# Binder variants against a winged helix-turn-helix regulator

The target is a winged helix-turn-helix transcriptional regulator from a Betaproteobacteria bacterium.

Target sequence: MAARRKHPEMLAVLEQFRILFKSARRHYYHVERQAGISGAQLWALAEVAANPGVEVGHLARTLAIHQSTASNLLRRLQTQKLVSRKRQGKDQRSVQLFATGKGFRVLKGAPKPLIGVLQQALSDLPRRSLQVLHIHLGKVISAMKAKDLQARAIPLSLIE

Starting binder sequence: MSKAEKVYKELYDVINGAVYFIIKQLGENSPEIKRKGKKLFKSLRNLRKEGASAETRVEEVKEALKDLIEDEDLLERYFRVLDLLLE

Predicted complex (target, then binder):
């Protein structure tokens, strides 16, 4: 039978997901076009600039990604001369990260928000709304028969 | 334009870009910091007109940051940022 429509609410929520996916994708396209780096690289650069001397481990925790992924992002930023690495003080065993002059120019010209449109929107939600959303998105993920839980630690700008 | 003139222009733009980011970060919810930032940018423009060195301009920024930042560790880290711009 052709009448297999479930709920108007299901179609409304589907539309919301389409808007979220398309909007985030468009933003990351603009970031790459205007700044020449990925959205994940831009967020990492902004974090280094806001926290001079930050170490790789702190950056990985802040971006909620694996340390190897953070190291790769930083290596790319270093190659583009957007960050520099300096040894810490007297013992020279810790590596501090600093944004370069070129890095600050990229931050000035980059599309805002620097952390990403979805990340900023979630950050702006009231805490109760975010908690309710977390519960219900968890239910959607649990109901999905095909899912990739490895995506948990992949930056949004790197997800195709 | 000579090589020396291109280097001076690029370094001026770099210093201003870094200062802009720092002031915007510090002044996100502080009209006082925004006001002091505008004053700093005016001072930097005047120093450029006078032909002041990049080192002199960085020192001007460092003095302004002492008035804006109470956290000594954060202040020292921004001083490192500014010094790296001269490299």

Everything below is computed, not measured: the structures are modelled, and each verdict rests on how a structure prediction model scores the interface, not on an assay.

## Variant 1: L84M and E87S

The variant carries two substitutions near the binder's C-terminus, L84M in helix 4 and E87S in the loop after it. It scores above the incumbent, here the starting design, and becomes the new incumbent. M84 keeps the contacts L84 had with target K86 and F98. S87 loses E87's salt bridge with target K86, while the unchanged binder Y78 gains hydrogen bonds to the backbone of target A49 and A50. Those new bonds may outweigh the lost salt bridge, though the two substitutions cannot be separated.

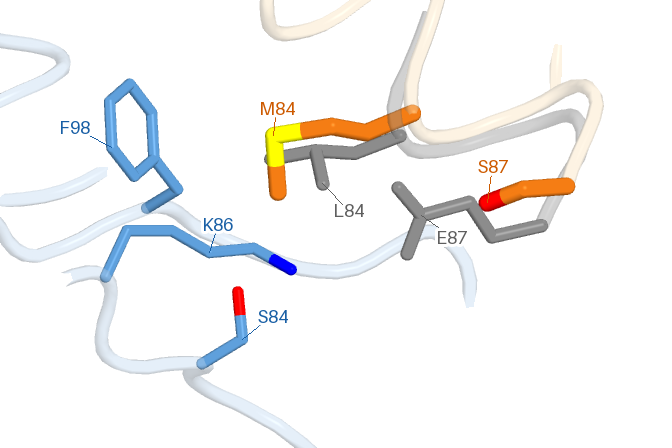
Close-up of L84M and E87S, with the old side chains in gray, the new ones in orange and target residues S84, K86 and F98 in blue. Only one of the repeated predictions is pictured each time, with dashes for its possible hydrogen bonds; the text goes by what most predictions agree on, which may be fewer bonds.

## Variant 2: F21V and M84W

F21V falls in binder helix 1 and M84W in helix 4. Together they are computed to be highly unfavorable, and the incumbent stands. In the incumbent, F21 lies against target A49, A50, F104 and L107, while M84 covers K86 and F98. The variant's own contacts cannot be read, because the model no longer places it with confidence. Valine is smaller than phenylalanine and has no ring, so it probably fills the nonpolar patch less well; the share owed to M84W is unknown.

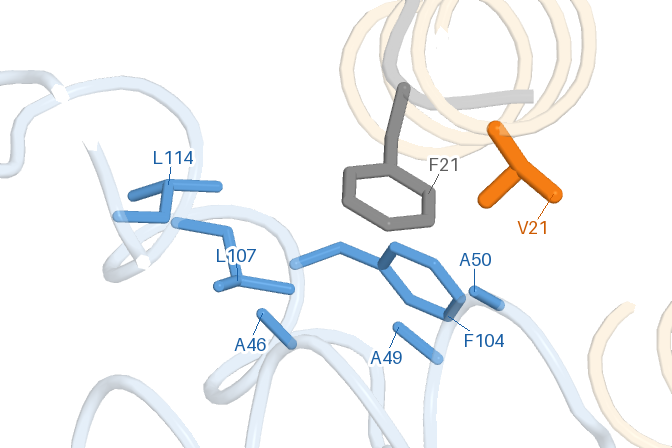
Close-up of F21V, the variant laid onto the earlier design's pose, with target residues A46, A49, A50, F104, L107 and L114.

## Variant 3: G17V and R77F

Here G17V alters binder helix 1 and R77F alters helix 4. The modelled interface deteriorates severely, so neither substitution is carried forward. G17 has only marginal contact with target F104 and K108. R77 does more: it rests on target P52 and hydrogen-bonds to that residue's backbone. Phenylalanine cannot make such a bond through its side chain, a likely part of the loss, but the pair leaves the blame shared.

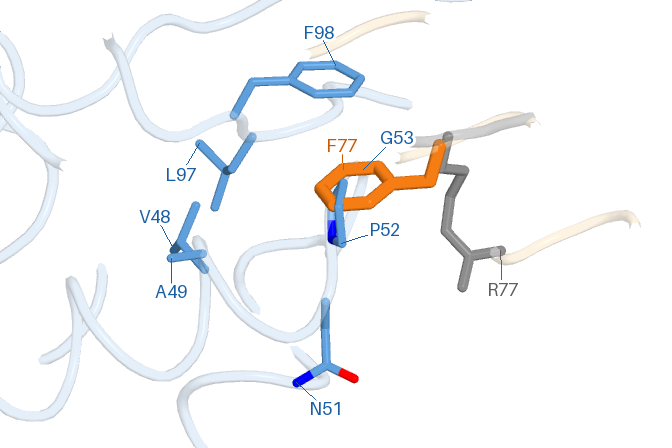
Close-up of R77F, the variant laid onto the earlier design's pose, with target residues V48, A49, N51, P52, G53, L97 and F98.

## Variant 4: V14L and R77W

V14L, in helix 1, is paired with R77W, in helix 4. The variant scores far below the incumbent, which is kept. V14 touches target G101 and R105, and R77 holds P52 through contact and a backbone hydrogen bond. Tryptophan is bulky and lacks arginine's charge, so it probably makes a poor stand-in at position 77. V14L adds only a little bulk, and its own effect cannot be told from this pair.

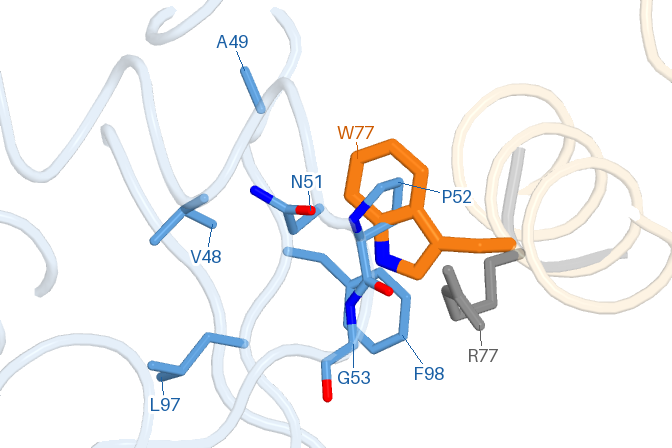
Close-up of R77W, the variant laid onto the earlier design's pose, with target residues V48, A49, N51, P52, G53, L97 and F98.

## Variant 5: F21L and R80N

This variant joins F21L in helix 1 to R80N in helix 4. It is computed to be much less favorable than the incumbent, which remains in place. R80 hydrogen-bonds to target Q96 and lies along F98; F21 covers A49, A50, F104 and L107. Asparagine is polar but much shorter than arginine, so it may not serve both Q96 and F98. Leucine also gives up the aromatic ring at position 21, and either change could be responsible.

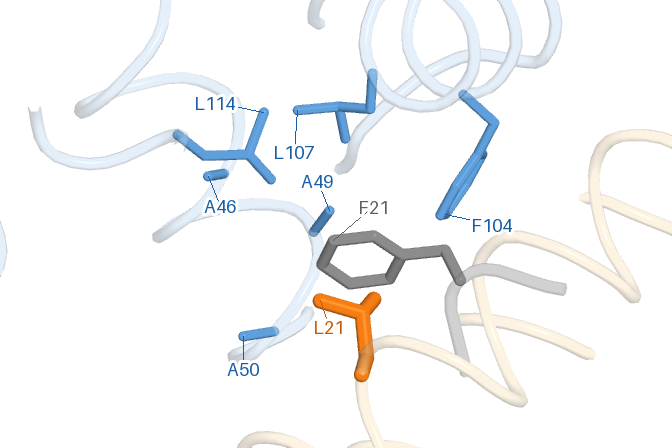
Close-up of F21L, the variant laid onto the earlier design's pose, with target residues A46, A49, A50, F104, L107 and L114.

## Variant 6: E10D and Y78Q

E10D shortens an acidic side chain in helix 1, and Y78Q replaces an aromatic one in helix 4. The modelled interface deteriorates sharply, and the incumbent is unchanged. E10 forms a salt bridge with target R105, while Y78 sits on P52 and hydrogen-bonds to the backbone of A49 and A50. Glutamine can still hydrogen-bond but has no ring to set against the proline, which may matter here. Aspartate keeps the charge with less reach, so it too could contribute.

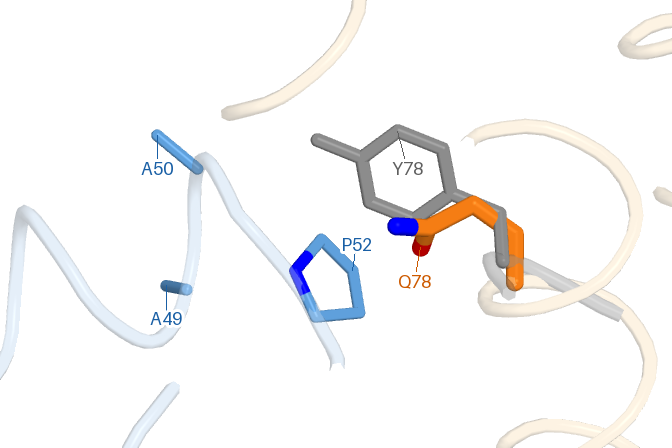
Close-up of Y78Q, the variant laid onto the earlier design's pose, with target residues A49, A50 and P52.

## Variant 7: R77N and R80S

Both substitutions, R77N and R80S, replace arginines in binder helix 4. The variant scores far below the incumbent and is set aside. Between them, the two arginines reach target P52, including its backbone, as well as Q96 and F98. Asparagine and serine are both short and uncharged, so the likeliest reading is that they cannot span the same ground. Which loss weighs more is not resolved.

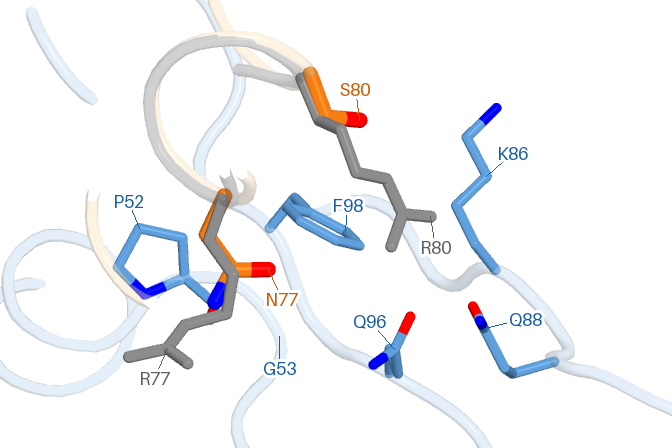
Close-up of R77N and R80S, the variant laid onto the earlier design's pose, with target residues P52, G53, K86, Q88, Q96 and F98.

## Variant 8: A18E, F21V and L85M

A18E and F21V are in helix 1, and L85M is in helix 4. The trio is computed to be highly unfavorable, leaving the incumbent as it was. A18 lies against target F104, F21 against A49, A50, F104 and L107, and L85 only grazes T100 and G101. Glutamate brings charge to a spot beside an aromatic ring, a plausible source of trouble, though F21V also removes nonpolar bulk from the same area.

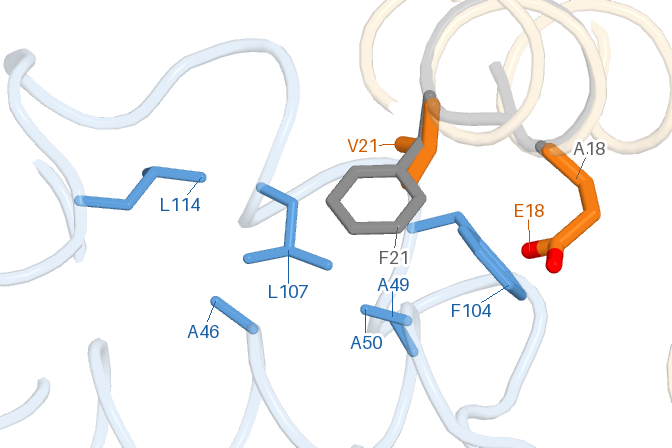
Close-up of F21V and A18E, the variant laid onto the earlier design's pose, with target residues A46, A49, A50, F104, L107 and L114.

## Variant 9: Y78W and M84A

Two helix 4 positions change together, through Y78W and M84A. The modelled interface becomes far worse, and the incumbent is retained. Y78 contacts target P52 and hydrogen-bonds to the backbone of A49 and A50; M84 covers K86 and F98. Alanine is too small to replace much of methionine's contact surface, which may explain part of the drop. Tryptophan keeps an aromatic character but is larger than tyrosine, and its separate effect is untested.

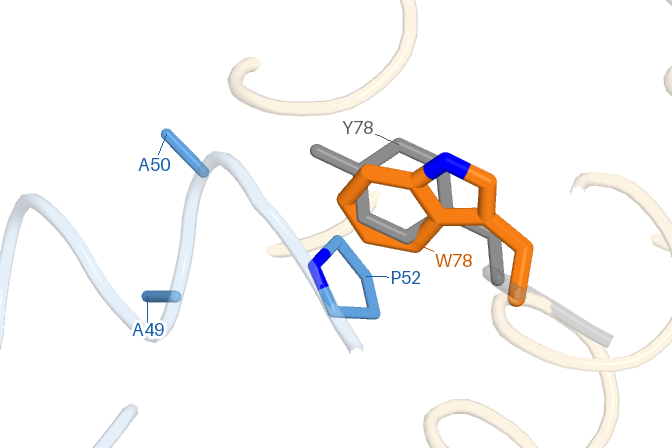
Close-up of Y78W, with target residues A49, A50 and P52.

## Variant 10: E10R and V14F

E10R and V14F sit one helical turn apart in helix 1. Together they score far below the incumbent, which stays. E10 pairs with target R105, and V14 touches G101 and R105. E10R reverses the charge, setting arginine near arginine, so repulsion is a reasonable inference. V14F adds considerable bulk at the neighboring contact and may also do harm.

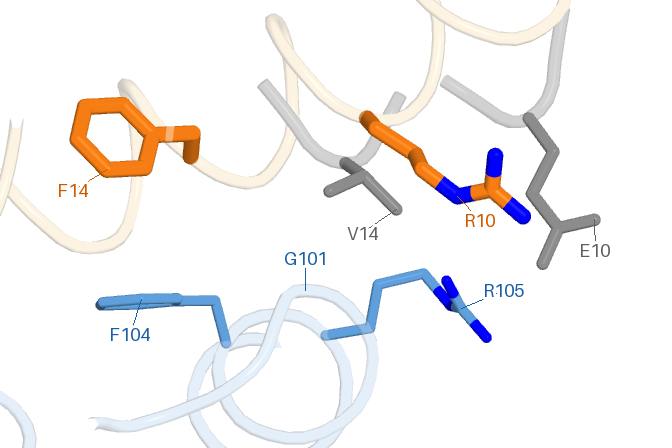
Close-up of V14F and E10R, the variant laid onto the earlier design's pose, with target residues G101, F104 and R105.

## Variant 11: F21L and R77W

F21L in helix 1 is combined with R77W in helix 4. The result is computed to be much less favorable, and nothing is carried forward. The incumbent's F21 spans target A49, A50, F104 and L107, and its R77 holds P52. The variant gives up an aromatic ring at one site and a positive charge at the other. Both losses may count, and this pairing does not rank them.

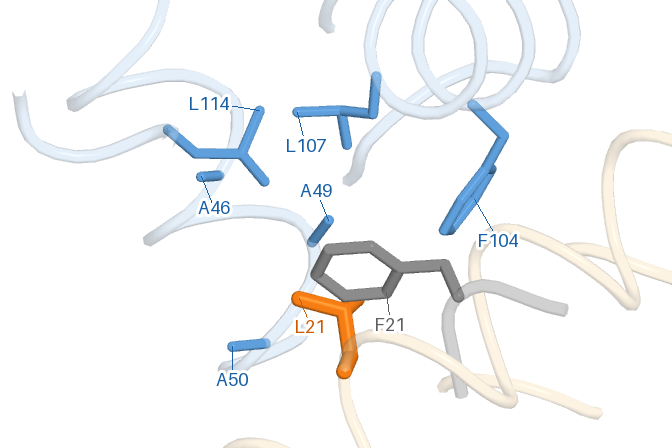
Close-up of F21L, the variant laid onto the earlier design's pose, with target residues A46, A49, A50, F104, L107 and L114.

## Variant 12: A18I and F21A

A18I enlarges one helix 1 side chain, and F21A cuts another down. The modelled interface deteriorates by a wide margin, so the incumbent holds. A18 meets target F104, which F21 also touches along with A49, A50 and L107. Alanine at position 21 removes most of the nonpolar surface there, and the extra bulk of isoleucine at position 18 evidently does not make up for it.

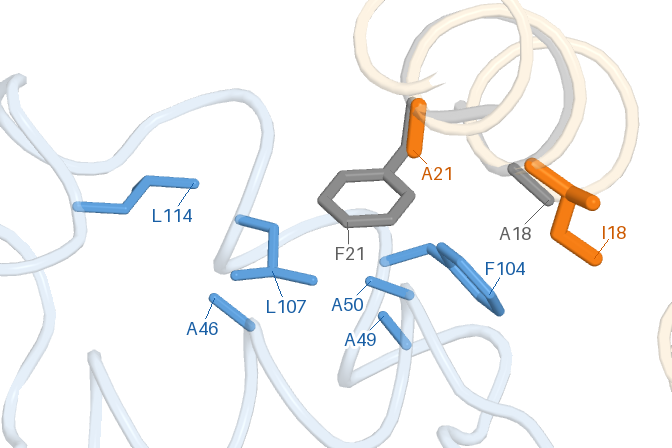
Close-up of F21A and A18I, the variant laid onto the earlier design's pose, with target residues A46, A49, A50, F104, L107 and L114.

## Variant 13: D13Y, G17F and Y78F

D13Y and G17F place aromatic residues in helix 1, and Y78F removes a hydroxyl in helix 4. The variant scores above the incumbent and replaces it. The binder's pose shifts. Y13 now contacts target F104, R105 and K108, where D13 had no steady contact, and F17 reaches A46, A49, A50, F104, L107 and L114. F78 stays on P52 but loses the hydrogen bonds to the backbone of A49 and A50. The new aromatic surface probably outweighs that loss, though the three substitutions are not separated.

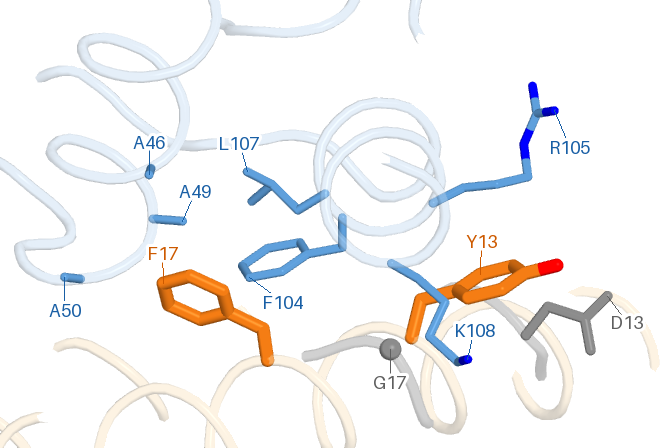
Close-up of G17F and D13Y, the old binder laid onto the new pose, with target residues A46, A49, A50, F104, R105, L107 and K108.

## Variant 14: F21M and V81I

F21M changes helix 1, and V81I changes helix 4. The pair is computed to be highly unfavorable, and the incumbent remains. In the shifted pose F21 touches only target A50, while V81 contacts P52 and F104. Both replacements are nonpolar and modest in size change, so these contacts do not readily explain so large a drop. Isoleucine's extra bulk may fit poorly, but that is only a guess.

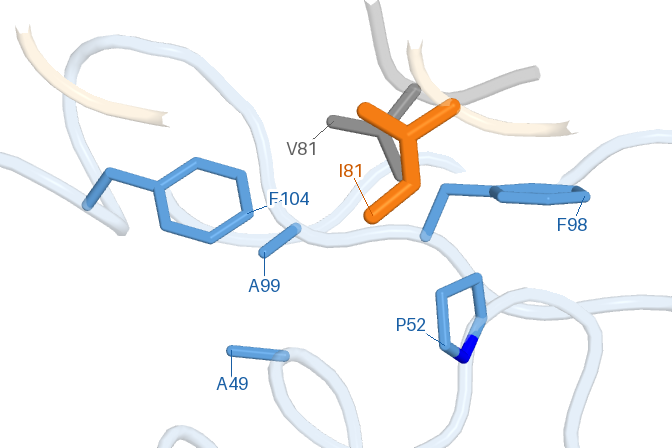
Close-up of V81I, with target residues A49, P52, F98, A99 and F104.

## Variant 15: R77L and F78D

Neighboring helix 4 residues change here, through R77L and F78D. The variant scores far below the incumbent and goes no further. Both R77 and F78 rest on target P52. Aspartate swaps an aromatic ring for a small charged group, which is likely to suit a proline surface badly. R77L removes a positive charge beside it, so the damage may be shared.

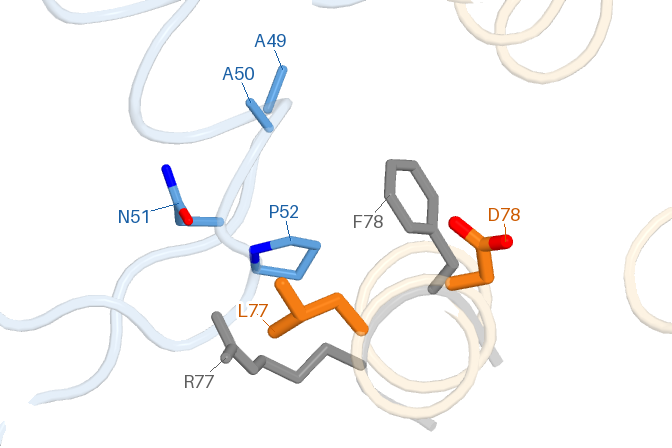
Close-up of R77L and F78D, the variant laid onto the earlier design's pose, with target residues A49, A50, N51 and P52.

## Variant 16: N16F, F17Y and R77H

N16F and F17Y are adjacent in helix 1, and R77H lies in helix 4. The modelled interface deteriorates greatly, and the incumbent is kept. N16 touches target K108, F17 covers A46, A49, A50, F104, L107 and L114, and R77 meets P52. F17Y adds a polar hydroxyl to a side chain surrounded by nonpolar residues, one possible cost. N16F and R77H alter other contacts at the same time, so no single culprit emerges.

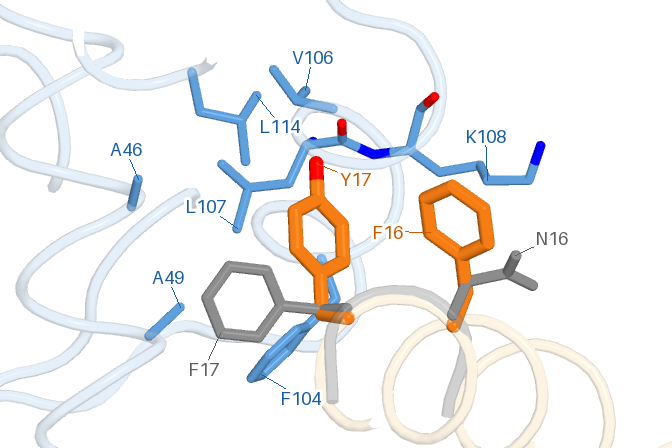
Close-up of F17Y and N16F, the variant laid onto the earlier design's pose, with target residues A46, A49, F104, V106, L107, K108 and L114.

## Variant 17: N16S and Q25R

N16S and Q25R both fall in helix 1. The variant is computed to be more favorable than the incumbent and takes its place. S16 retains N16's contact with target K108 using a smaller polar side chain. Position 25 has no steady target contact before or after the change. The contacts therefore do not explain the gain, and it cannot be assigned to either substitution.

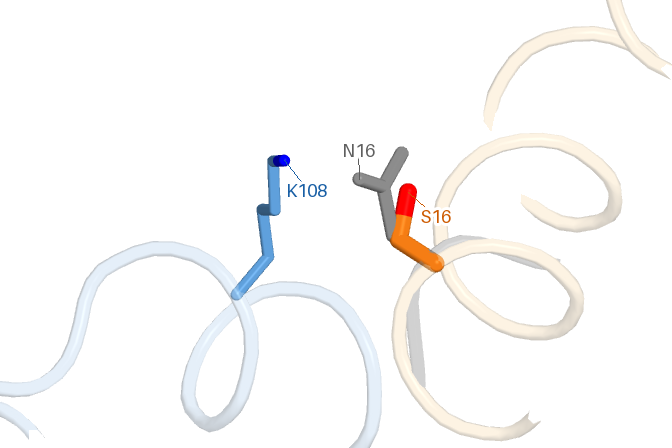
Close-up of N16S, with target residue K108.

## Variant 18: E10D and F21L

E10D and F21L revisit two helix 1 positions in the shifted pose. The modelled interface improves, and the variant becomes the incumbent. D10 keeps E10's contact with target G101, and L21 keeps F21's contact with A50. Elsewhere, F17 loses A46 and L114, and Y20 loses K112, so the contacts do not account for the gain. Both substitutions also appear in earlier, unfavorable pairs; position 21 now has a smaller role, which may make leucine easier to accept.

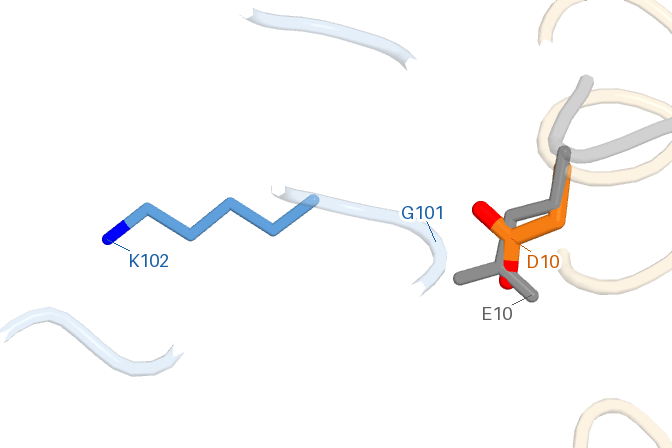
Close-up of E10D, with target residues G101 and K102.

## The resulting design

The overall best design is this latest incumbent, which scores far above the starting design and has a confidently predicted interface. It combines E10D, D13Y, N16S, G17F, F21L, Q25R, Y78F, L84M and E87S.

Final binder sequence: MSKAEKVYKDLYYVISFAVYLIIKRLGENSPEIKRKGKKLFKSLRNLRKEGASAETRVEEVKEALKDLIEDEDLLERFFRVLDMLLS

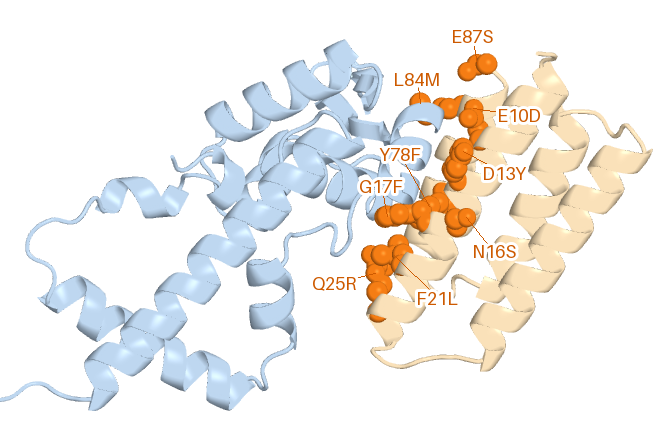
The whole final complex, with the target in pale blue, the binder in pale orange and the side chains that differ from the start as orange spheres.

## What this target wants from a binder

The predictions favor a binder that meets the target with two helices. In helix 1, the center is F17, set against target A49, A50, F104 and L107. A large aromatic residue without a polar group looks best there: phenylalanine arrives in a favorable variant, while valine and tyrosine appear only in unfavorable combinations. Y13 adds contact with F104, R105 and K108. Around them, S16 touches K108, V14 meets F104, and D10 sits by G101. An acidic residue at position 10 seems sensible near R105, and arginine there is best avoided.

Position 21 depends on the pose. While its phenylalanine covers a broad nonpolar patch, every variant that replaces it is unfavorable; once F17 occupies that patch, leucine is accepted, though methionine fails alongside V81I.

In helix 4, the predictions favor keeping R77 on P52 and R80 on Q96 and F98. Every variant that replaces either arginine is much worse, although always with another substitution present. Position 78 favors a tyrosine or phenylalanine against P52; glutamine, aspartate and tryptophan all appear in failed variants. M84 suits K86 and F98 as a flexible, medium-sized nonpolar side chain, with alanine perhaps too small and tryptophan perhaps too large. V81, between P52 and F104, is safest left alone.

The broader lesson is that a substitution's predicted value depends on the pose around it: E10D and F21L each belong to an unfavorable pair before the shift, and to a favorable one after it.